Client: What are we starting from?

Consultant: A nanobody, numbered sequentially along its chain, against a sulfurtransferase TusA family protein from an Anaerolineae bacterium.

Target: MANIEITFEKIWETDTWYDAGDKGCAEGPIQEIAAIMRELGPGQTLEIHATDPTVRIDLPAWARLTGHEVVEEREHHYLLRRGDF

Starting design: QVQLQESGGGLEQAGDSLRLSCAASGLLFRYNDFGWFRQAPGKEREFVAYISANGDDTYYTNSVKGRFTISRDNAKNTVYLQMNSLKPEDTAVYYCARLNRGRYVDEPEEYNYWGQGTQVTVSS

This is the structural model for those sequences.
């Protein structure tokens, strides 16, 4: 039985993971997320943990504008996939 | 493709120190968590240490606390295990691994890329 738990579960099999904590996208996380997405190959994935409620609106909007996709949202977790460009 | 390569293993005497290295390629190193595991002959692979992507969170199995230190160097894409005060029971093949998913970092099944391992042997 496991007995060593990290603070926030990684719930998907993704290429990268990023914790935005309780910050909104404009407070720095979107710059970090953009940098990660530029380093990923097409179709590769990033799991994001973010508790600020504005992220639910801002992150999908940003993904659409930049050609990426929020594939799934669960609670405070977002599965982001790099566009094919 | 992701590759992890351990190095630094060897034959040591009890009380000696040794530093293991795990060089990573084919992934975005600074955005990934890593662990060290070890496997003695006839035993299951057991957790040794974990380090988070930003380096702020580290965990150790009880038998190595105070003796081993996990660290990372993002400029070199390398994870380290500093092993002090070695004991014969530390004899094992040591593996580094990249955390895939889940929340229990001491579970080998939560890791999806593994190095080939480096042998550490500690004699009395």
């Amino acid at each position: 039985m496991a007995n060593i738990e990290i603070t926030f579960e990684k719930i998907w099999e993704t290429d990268t993971w990023y914790d935005a904590g309780d910050k909104g996208c404009a407070e720095g996380p979107i710059q970090e997320i953009a940098a990660i997405m530029r380093e990923l190959g097409p179709g590769q994935t990033l799991e994001i943990h973010a508790t600020d409620p504005t992220v639910r609106i801002d992150l999908p909007a940003w993904a659409r504008l930049t050609g990426h996709e929020v594939v799934e949202e669960r609670e405070h977790h977002y599965l982001l996939r790099r566009g094919d460009f | 493709q992701v590759q992890l390569q351990e190095s630094g293993g060897g034959l040591e005497q009890a009380g000696d120190s040794l530093r293991l290295s795990c060089a990573a390629s084919g992934l975005l190193f600074r955005y990934n968590d890593f662990g060290w595991f070890r496997q003695a002959p006839g035993k299951e692979r057991e957790f040794v240490a974990y380090i988070s992507a930003n380096g702020d969170d580290t965990y150790y199995t009880n038998s190595v606390k105070g003796r081993f230190t996990i660290s990372r160097d993002n400029a070199k894409n390398t994870v380290y295990l500093q092993m002090n005060s070695l004991k014969p029971e530390d004899t094992a093949v040591y593996y580094c691994a990249r955390l895939n998913r889940g929340r229990y970092v001491d579970e080998p099944e939560e890791y999806n890329y593994w190095g080939q391992g480096t042998q550490v042997t500690v004699s009395s």

Every structure and binding effect here is a computational judgment of a modelled interface, not a measurement.

CDR3 runs along the target's N-terminal stretch, pairing backbones with Ile4, Ile6 and Lys10. CDR1 lies against target Thr16, Ile36, Glu39 and Leu40, while binder Phe47, Tyr50 and Tyr59 cover target Ile4 and Ile6. Each step mutates the template, meaning the best design so far.

Client: Step 1 is Asn100Leu and Tyr104Gly in CDR3. Asn100 touches target Glu13 and makes a backbone hydrogen bond to Lys10; Tyr104 rests on Glu5. Does predicted affinity rise or fall?

Consultant: It falls sharply, with no reliable pose. Glycine may loosen the loop, and leucine may suit its acidic neighbour poorly.

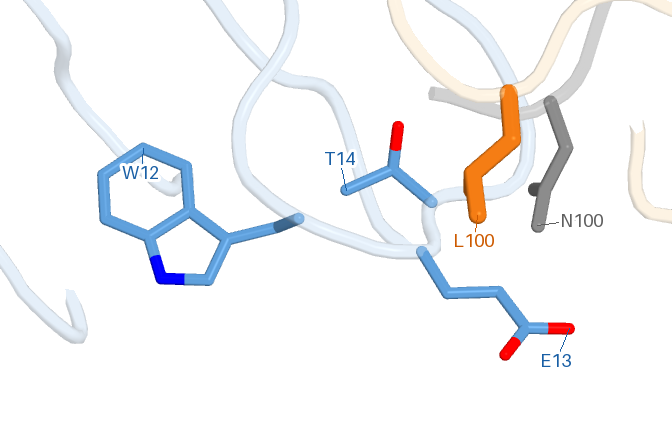
Asn100Leu near target Trp12, Glu13 and Thr14, with the old side chain gray, the new one orange and target residues blue. The close-ups each come from a single predicted structure, whose polar contacts are dashed; only those that persist from model to model count as bonds in the text.

Client: Step 2 combines Arg30Trp, Asn100Tyr and Arg101Asn. CDR1's Arg30 forms a salt bridge with target Glu39; Arg101 forms one with Glu13 and touches Lys10 and Trp12. Is modelled binding better?

Consultant: No, far worse, and the placement is uncertain. Losing both salt bridges while adding bulky rings may be too much.

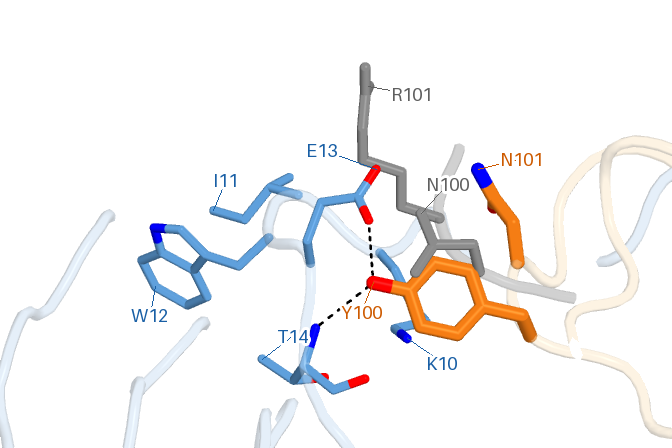
Asn100Tyr and Arg101Asn beside target Lys10, Trp12 and Glu13.

Client: Step 3 is Asp33Asn and Arg103Lys. CDR1's Asp33 has no lasting contact; Arg103 pairs with target Glu5 and Glu9 and bonds to Ile6's backbone. Does predicted binding match, exceed or fall short of the template's?

Consultant: It exceeds it, so this becomes the template. Asn33 grazes target Lys10 and Trp17. Lys103 keeps the backbone bond and touches both glutamates, but bridges only to Glu5. Binder Tyr59 gains target Ile6, while Arg30 loses its salt bridge and Arg101 leaves Lys10. Shedding a negative charge near an acidic target may help, though neither mutation is isolated.

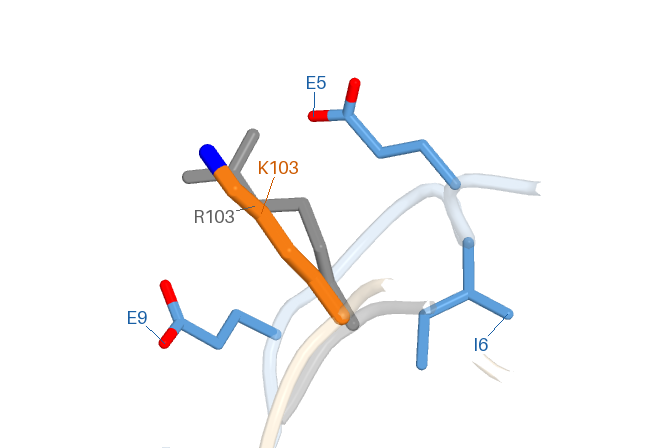
Arg103Lys beside target Glu5, Ile6 and Glu9.

Client: Step 4 brings Leu28Thr, Asn100Leu and Lys103Arg. CDR1's Leu28 sits against target Thr16, Glu39 and Leu40, and Asn100 now also hydrogen-bonds to Glu13. Is affinity expected to gain or lose?

Consultant: To lose heavily; no convincing complex forms. Threonine may cover Leu28's partly greasy patch poorly, and leucine cannot make Asn100's side-chain bonds.

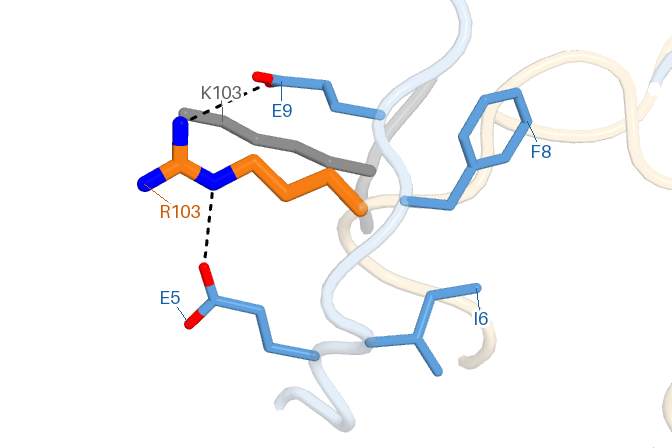
Lys103Arg near target Glu5, Ile6 and Glu9.

Client: Step 5 is Tyr31Phe, Asn100Phe and Tyr104Gly. CDR1's Tyr31 lies on target Thr16, Glu32 and Ile36, hydrogen-bonding to Glu32 and Trp17's backbone. Tyr104 now touches Asn3 too. Is predicted binding better?

Consultant: No, much worse, without a settled pose. Phe31 lacks the hydroxyl that probably engages Glu32, but either CDR3 mutation could be responsible.

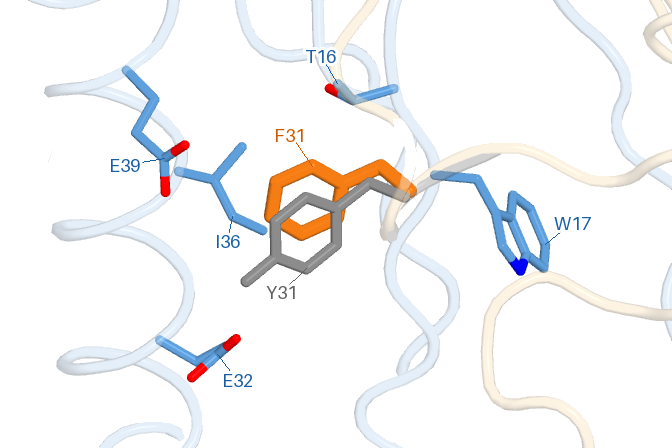
Tyr31Phe, laid onto the template's pose, near target Thr16, Glu32 and Ile36.

Client: Step 6 makes Arg30Phe, Asn32Tyr and Asn100His. Arg30 now just brushes target Glu32, and CDR1's Asn32 hydrogen-bonds to Asp15's backbone. Does the variant retain the template's computed binding?

Consultant: It falls far short, and its position is unresolved. Rings may be too large where the asparagines make close polar contacts.

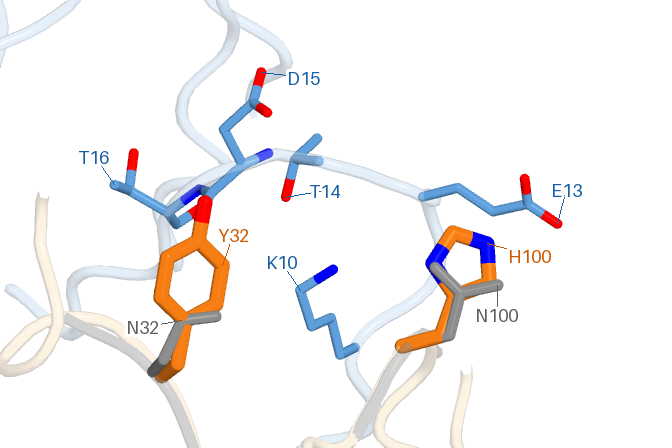
Asn100His and Asn32Tyr, laid onto the template's pose, near target Lys10, Glu13 and Asp15.

Client: Step 7 is Asn32Arg, Tyr59Leu and Tyr104Leu. CDR2's Tyr59 covers target Ile4 and Ile6; the others touch Asp15, Asn3 and Glu5. Does predicted affinity go up or down?

Consultant: Far down, with no dependable pose. Leucines may not replace the tyrosines' broad faces, and arginine may overreach Asn32's short hydrogen bond.

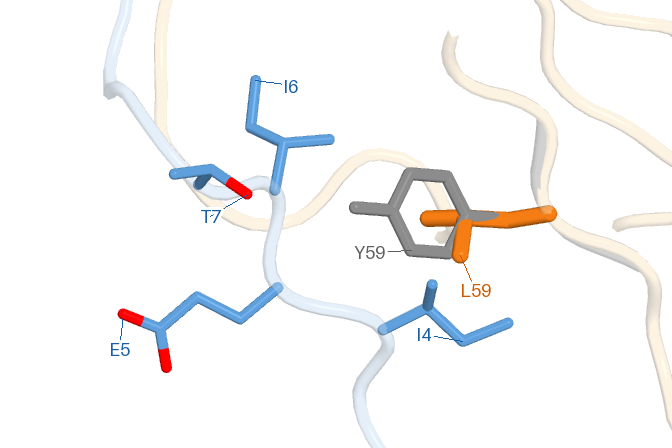
Tyr59Leu, laid onto the template's pose, beside target Ile4 and Ile6.

Client: Step 8 joins Tyr31Phe, Gly102Leu and Lys103Arg. CDR3's Gly102 pairs backbones with target Lys10, next to Lys103 on the glutamates. Does modelled binding improve?

Consultant: No, it is far worse, and the binder finds no clear seat. A side chain at 102 may obstruct the pairing, though Tyr31's hydroxyl is also gone.

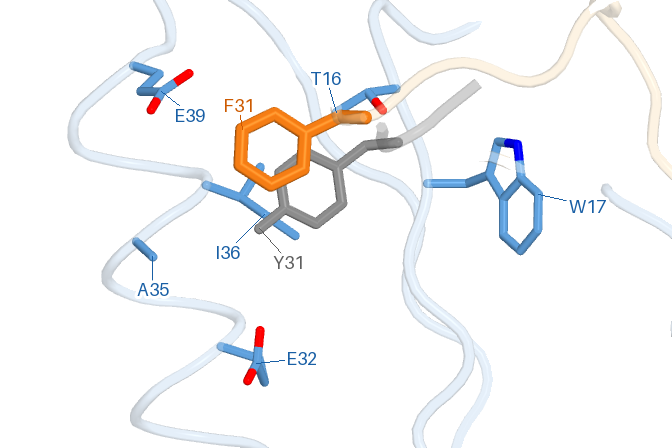
Tyr31Phe near target Trp17, Glu32 and Ile36.

Client: Step 9 is Leu28Arg, Arg98Thr and Gly102Pro. CDR3's Arg98 hydrogen-bonds to target Thr14's backbone but sits near the similarly charged Lys10. How does predicted binding compare with the template's?

Consultant: It falls well short, with no trustworthy pose. Any relief from repulsion may be outweighed by proline constraining the paired backbone, or by charge against target Leu40.

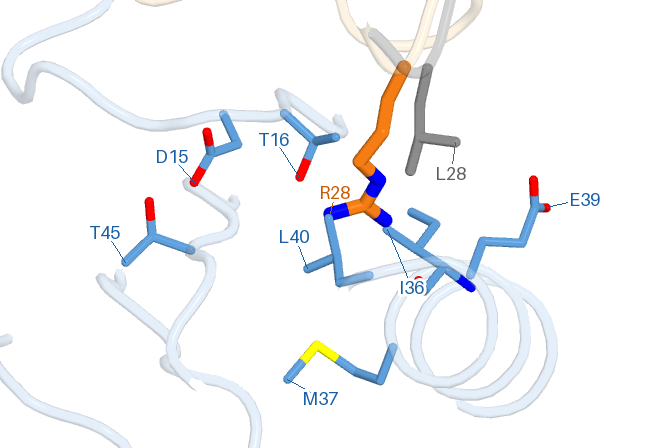
Leu28Arg, laid onto the template's pose, near target Thr16, Glu39 and Leu40.

Client: Step 10 has Tyr31Phe, Tyr50Leu and Glu107Asp. CDR2's Tyr50 rests on target Ile6, and CDR3's Glu107 skims Asn3. Is affinity predicted to increase or decrease?

Consultant: To decrease greatly; the docking is uncertain. These conservative-looking mutations may weaken both the Glu32 and Ile6 contacts. Phe31 recurs among the losses, but never alone.

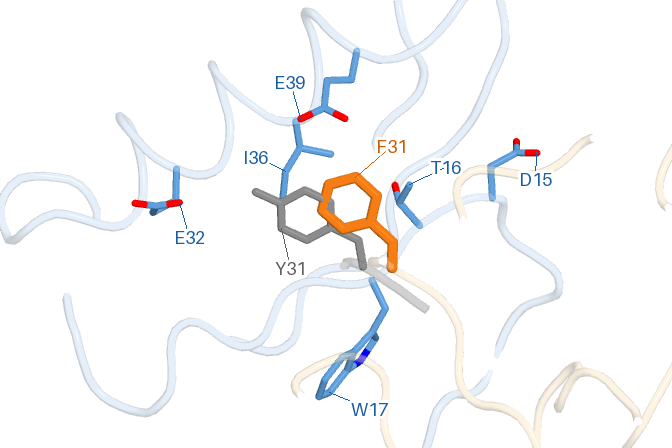
Tyr31Phe beside target Thr16, Glu32 and Ile36.

Client: Step 11 is Tyr59Asn, Tyr104Ser and Glu107Phe, at positions facing target Asn3 through Ile6. Is computed binding better?

Consultant: No, far worse. Asn59 keeps Ile4 but loses Ile6, Ser104 only brushes Ile4 and Glu5, and Phe107 makes no consistent contact. The smaller residues probably leave this stretch poorly covered.

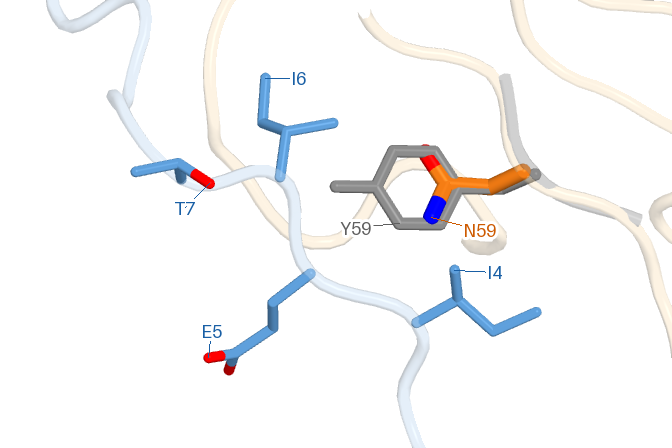
Tyr59Asn beside target Ile4 and Ile6.

Client: Step 12 combines Tyr31Asn, Lys103Arg and Tyr104Asn. The tyrosines lie on target Thr16, Glu32 and Ile36, and on Asn3 and Glu5, respectively. Does predicted binding keep pace with the template's?

Consultant: It falls far behind, with no stable placement. Asparagine can hydrogen-bond, but probably lacks the rings' reach and packing surface.

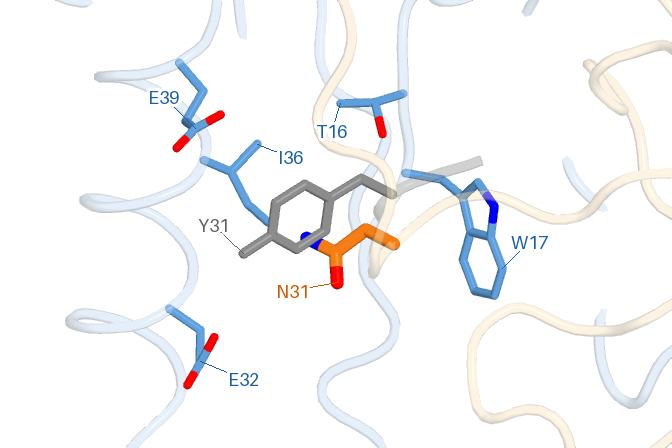
Tyr31Asn near target Thr16, Glu32 and Ile36.

Client: Step 13 is Lys103Arg and Asp106Ser. CDR3's Asp106 touches target Asn3 and Ile4 and hydrogen-bonds to Ile4's backbone. Does modelled affinity gain or lose?

Consultant: It loses a great deal, and no clear pose emerges. Since the starting design accommodates Arg103, suspicion falls on serine, which may not hold this end of the pairing.

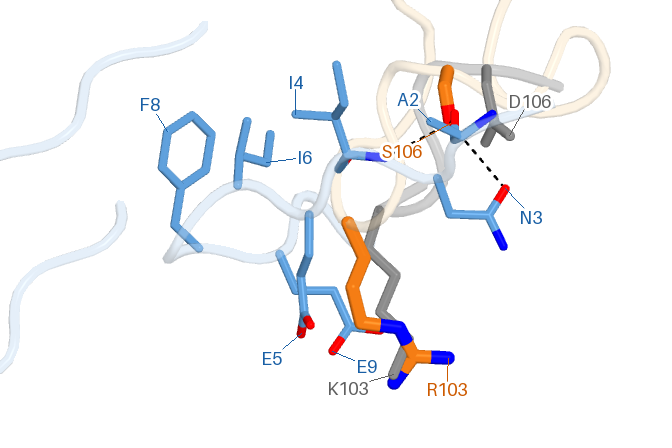
Lys103Arg and Asp106Ser along target Asn3, Ile4, Glu5 and Glu9.

Client: Step 14 makes Asn100Asp, Lys103Trp and Tyr104Trp, at positions touching target Glu13, Glu9 and Glu5. Is binding expected to be better?

Consultant: No, much worse, without a credible pose. Aspartate probably repels Glu13, while Trp103 gives up the positive charge facing the other glutamates.

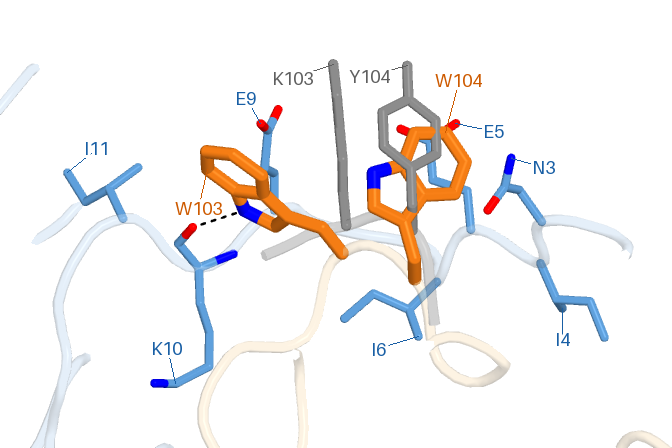
Lys103Trp and Tyr104Trp near target Asn3, Glu5 and Glu9.

Client: Step 15 is Ala53Lys, Asn100Pro and Gly102Thr. CDR2's Ala53 lightly touches target Trp17; the other two bond to Lys10 through backbone. Does predicted binding retain, exceed or miss the template's level?

Consultant: It misses widely, and the arrangement is unresolved. Proline has no backbone NH, and together with threonine may distort the loop around Lys10.

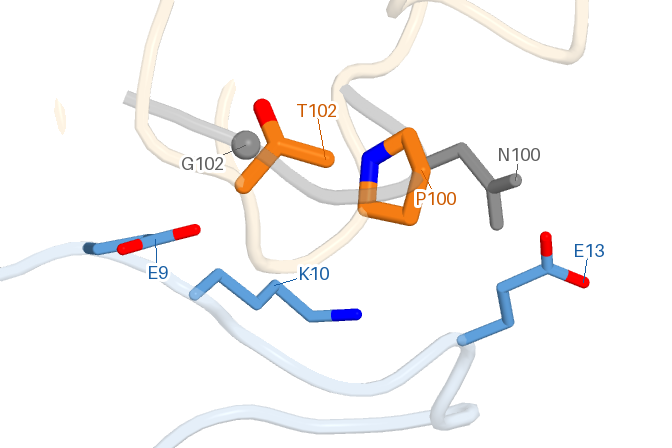
Gly102Thr and Asn100Pro, laid onto the template's pose, near target Glu9, Lys10 and Glu13.

Client: Step 16 pairs Asn100Val with Lys103Arg. Asn100 bonds to target Lys10 and Glu13, and Lys103 bridges to Glu5. Does predicted affinity rise or fall?

Consultant: Neither; it is about the same, so the template stays. Val100 keeps the Lys10 backbone bond and touches Glu13 without hydrogen-bonding. Arg103 bridges to both Glu5 and Glu9. Binder Arg30 regains target Glu39, and Tyr31's hydrogen bond moves there from Glu32. The exchanges may cancel, and compact size may matter more than polarity at 100.

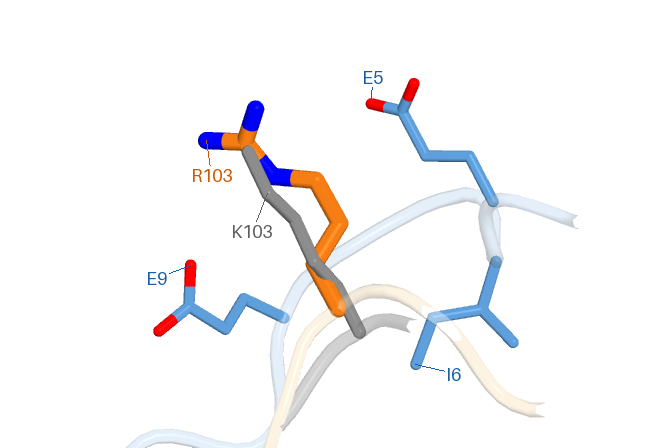
Lys103Arg beside target Glu5, Ile6 and Glu9.

Client: Step 17 is Tyr50Val, Gly102Val and Tyr104Ile, where the template meets target Ile6, Lys10, Asn3 and Glu5. Is modelled binding better?

Consultant: No, far worse, with no well-defined complex. Valine may crowd the backbone at 102, while the lost rings reduce coverage.

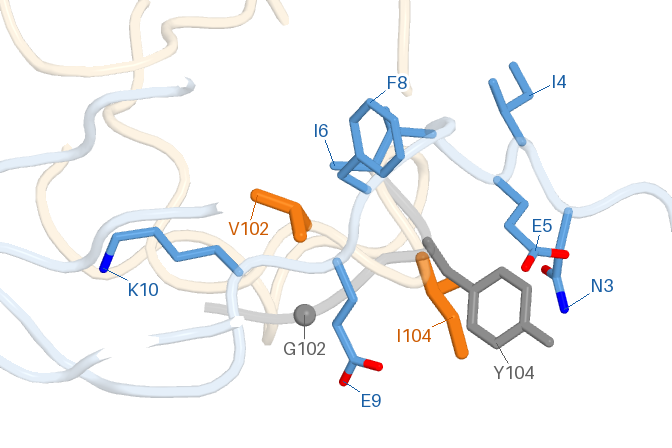
Gly102Val and Tyr104Ile, laid onto the template's pose, near target Glu5, Glu9 and Lys10.

Client: Step 18 brings Asn33Leu, Arg101Ser and Glu110Lys. Asn33 grazes target Lys10 and Trp17, Arg101 rests on Glu13, and CDR3's Glu110 has no regular contact. Does predicted binding match, exceed or fall short of the template's?

Consultant: It far exceeds it, making this the template. Leu33 packs against Lys10 and Trp17, Ser101 still touches Glu13, and Lys110 makes no lasting contact. Binder Lys103 loses its Glu5 salt bridge. Leucine plausibly fills a gap between the tryptophan ring and lysine's hydrocarbon stem, and Lys110 may suit the target's negative charge, but their shares cannot be separated.

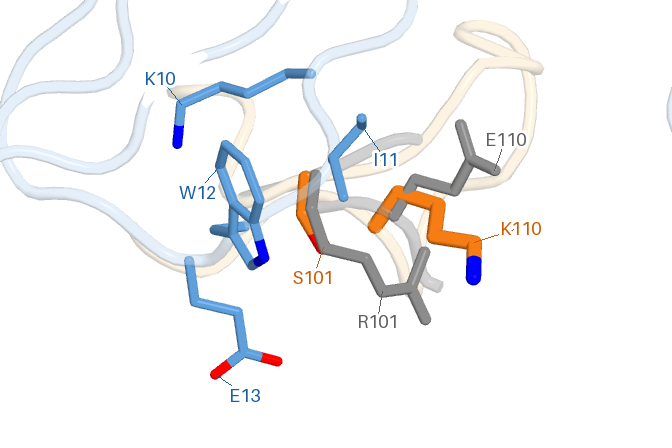
Arg101Ser and Glu110Lys, with target Lys10, Trp12 and Glu13.

Client: Which design is best overall?

Consultant: That one, carrying Asp33Leu, Arg101Ser, Arg103Lys and Glu110Lys. It has a confidently modelled interface and far better predicted binding than the start.

Final design: QVQLQESGGGLEQAGDSLRLSCAASGLLFRYNLFGWFRQAPGKEREFVAYISANGDDTYYTNSVKGRFTISRDNAKNTVYLQMNSLKPEDTAVYYCARLNSGKYVDEPEKYNYWGQGTQVTVSS

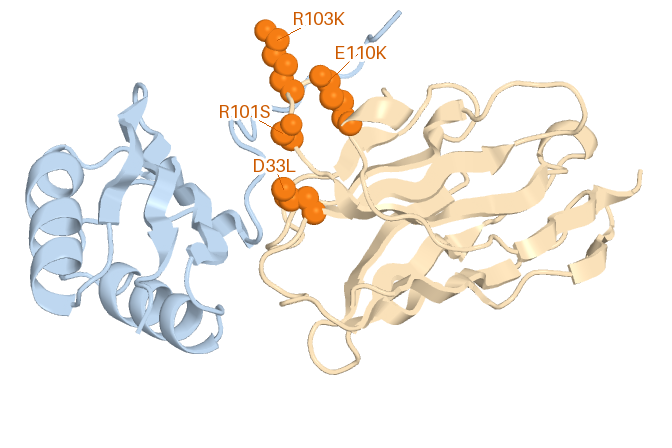
The final complex, with the target pale blue, the binder pale orange and side chains differing from the start as orange spheres.

Client: What does this target want from a binder?

Consultant: The predictions favor CDR3 backbone pairing with target Ile4, Ile6 and Lys10, with glycine at binder 102, a compact asparagine or valine at 100, lysine or arginine at 103, and Asp106 kept. They favor aromatic cover from binder Phe47, Tyr50 and Tyr59 over the two isoleucines, and Tyr104 over target Glu5.

In CDR1, they favor Leu28 against target Leu40, Tyr31 against Glu32 and Ile36, Asn32 at Asp15's backbone, and leucine at 33 against Lys10 and Trp17. Extra salt bridges appear less important than this fit.

They disfavor shrinking the tyrosines, adding a side chain at 102, or placing rings, leucine, proline or negative charge at 100. Every step changes several residues, so these preferences remain inferences.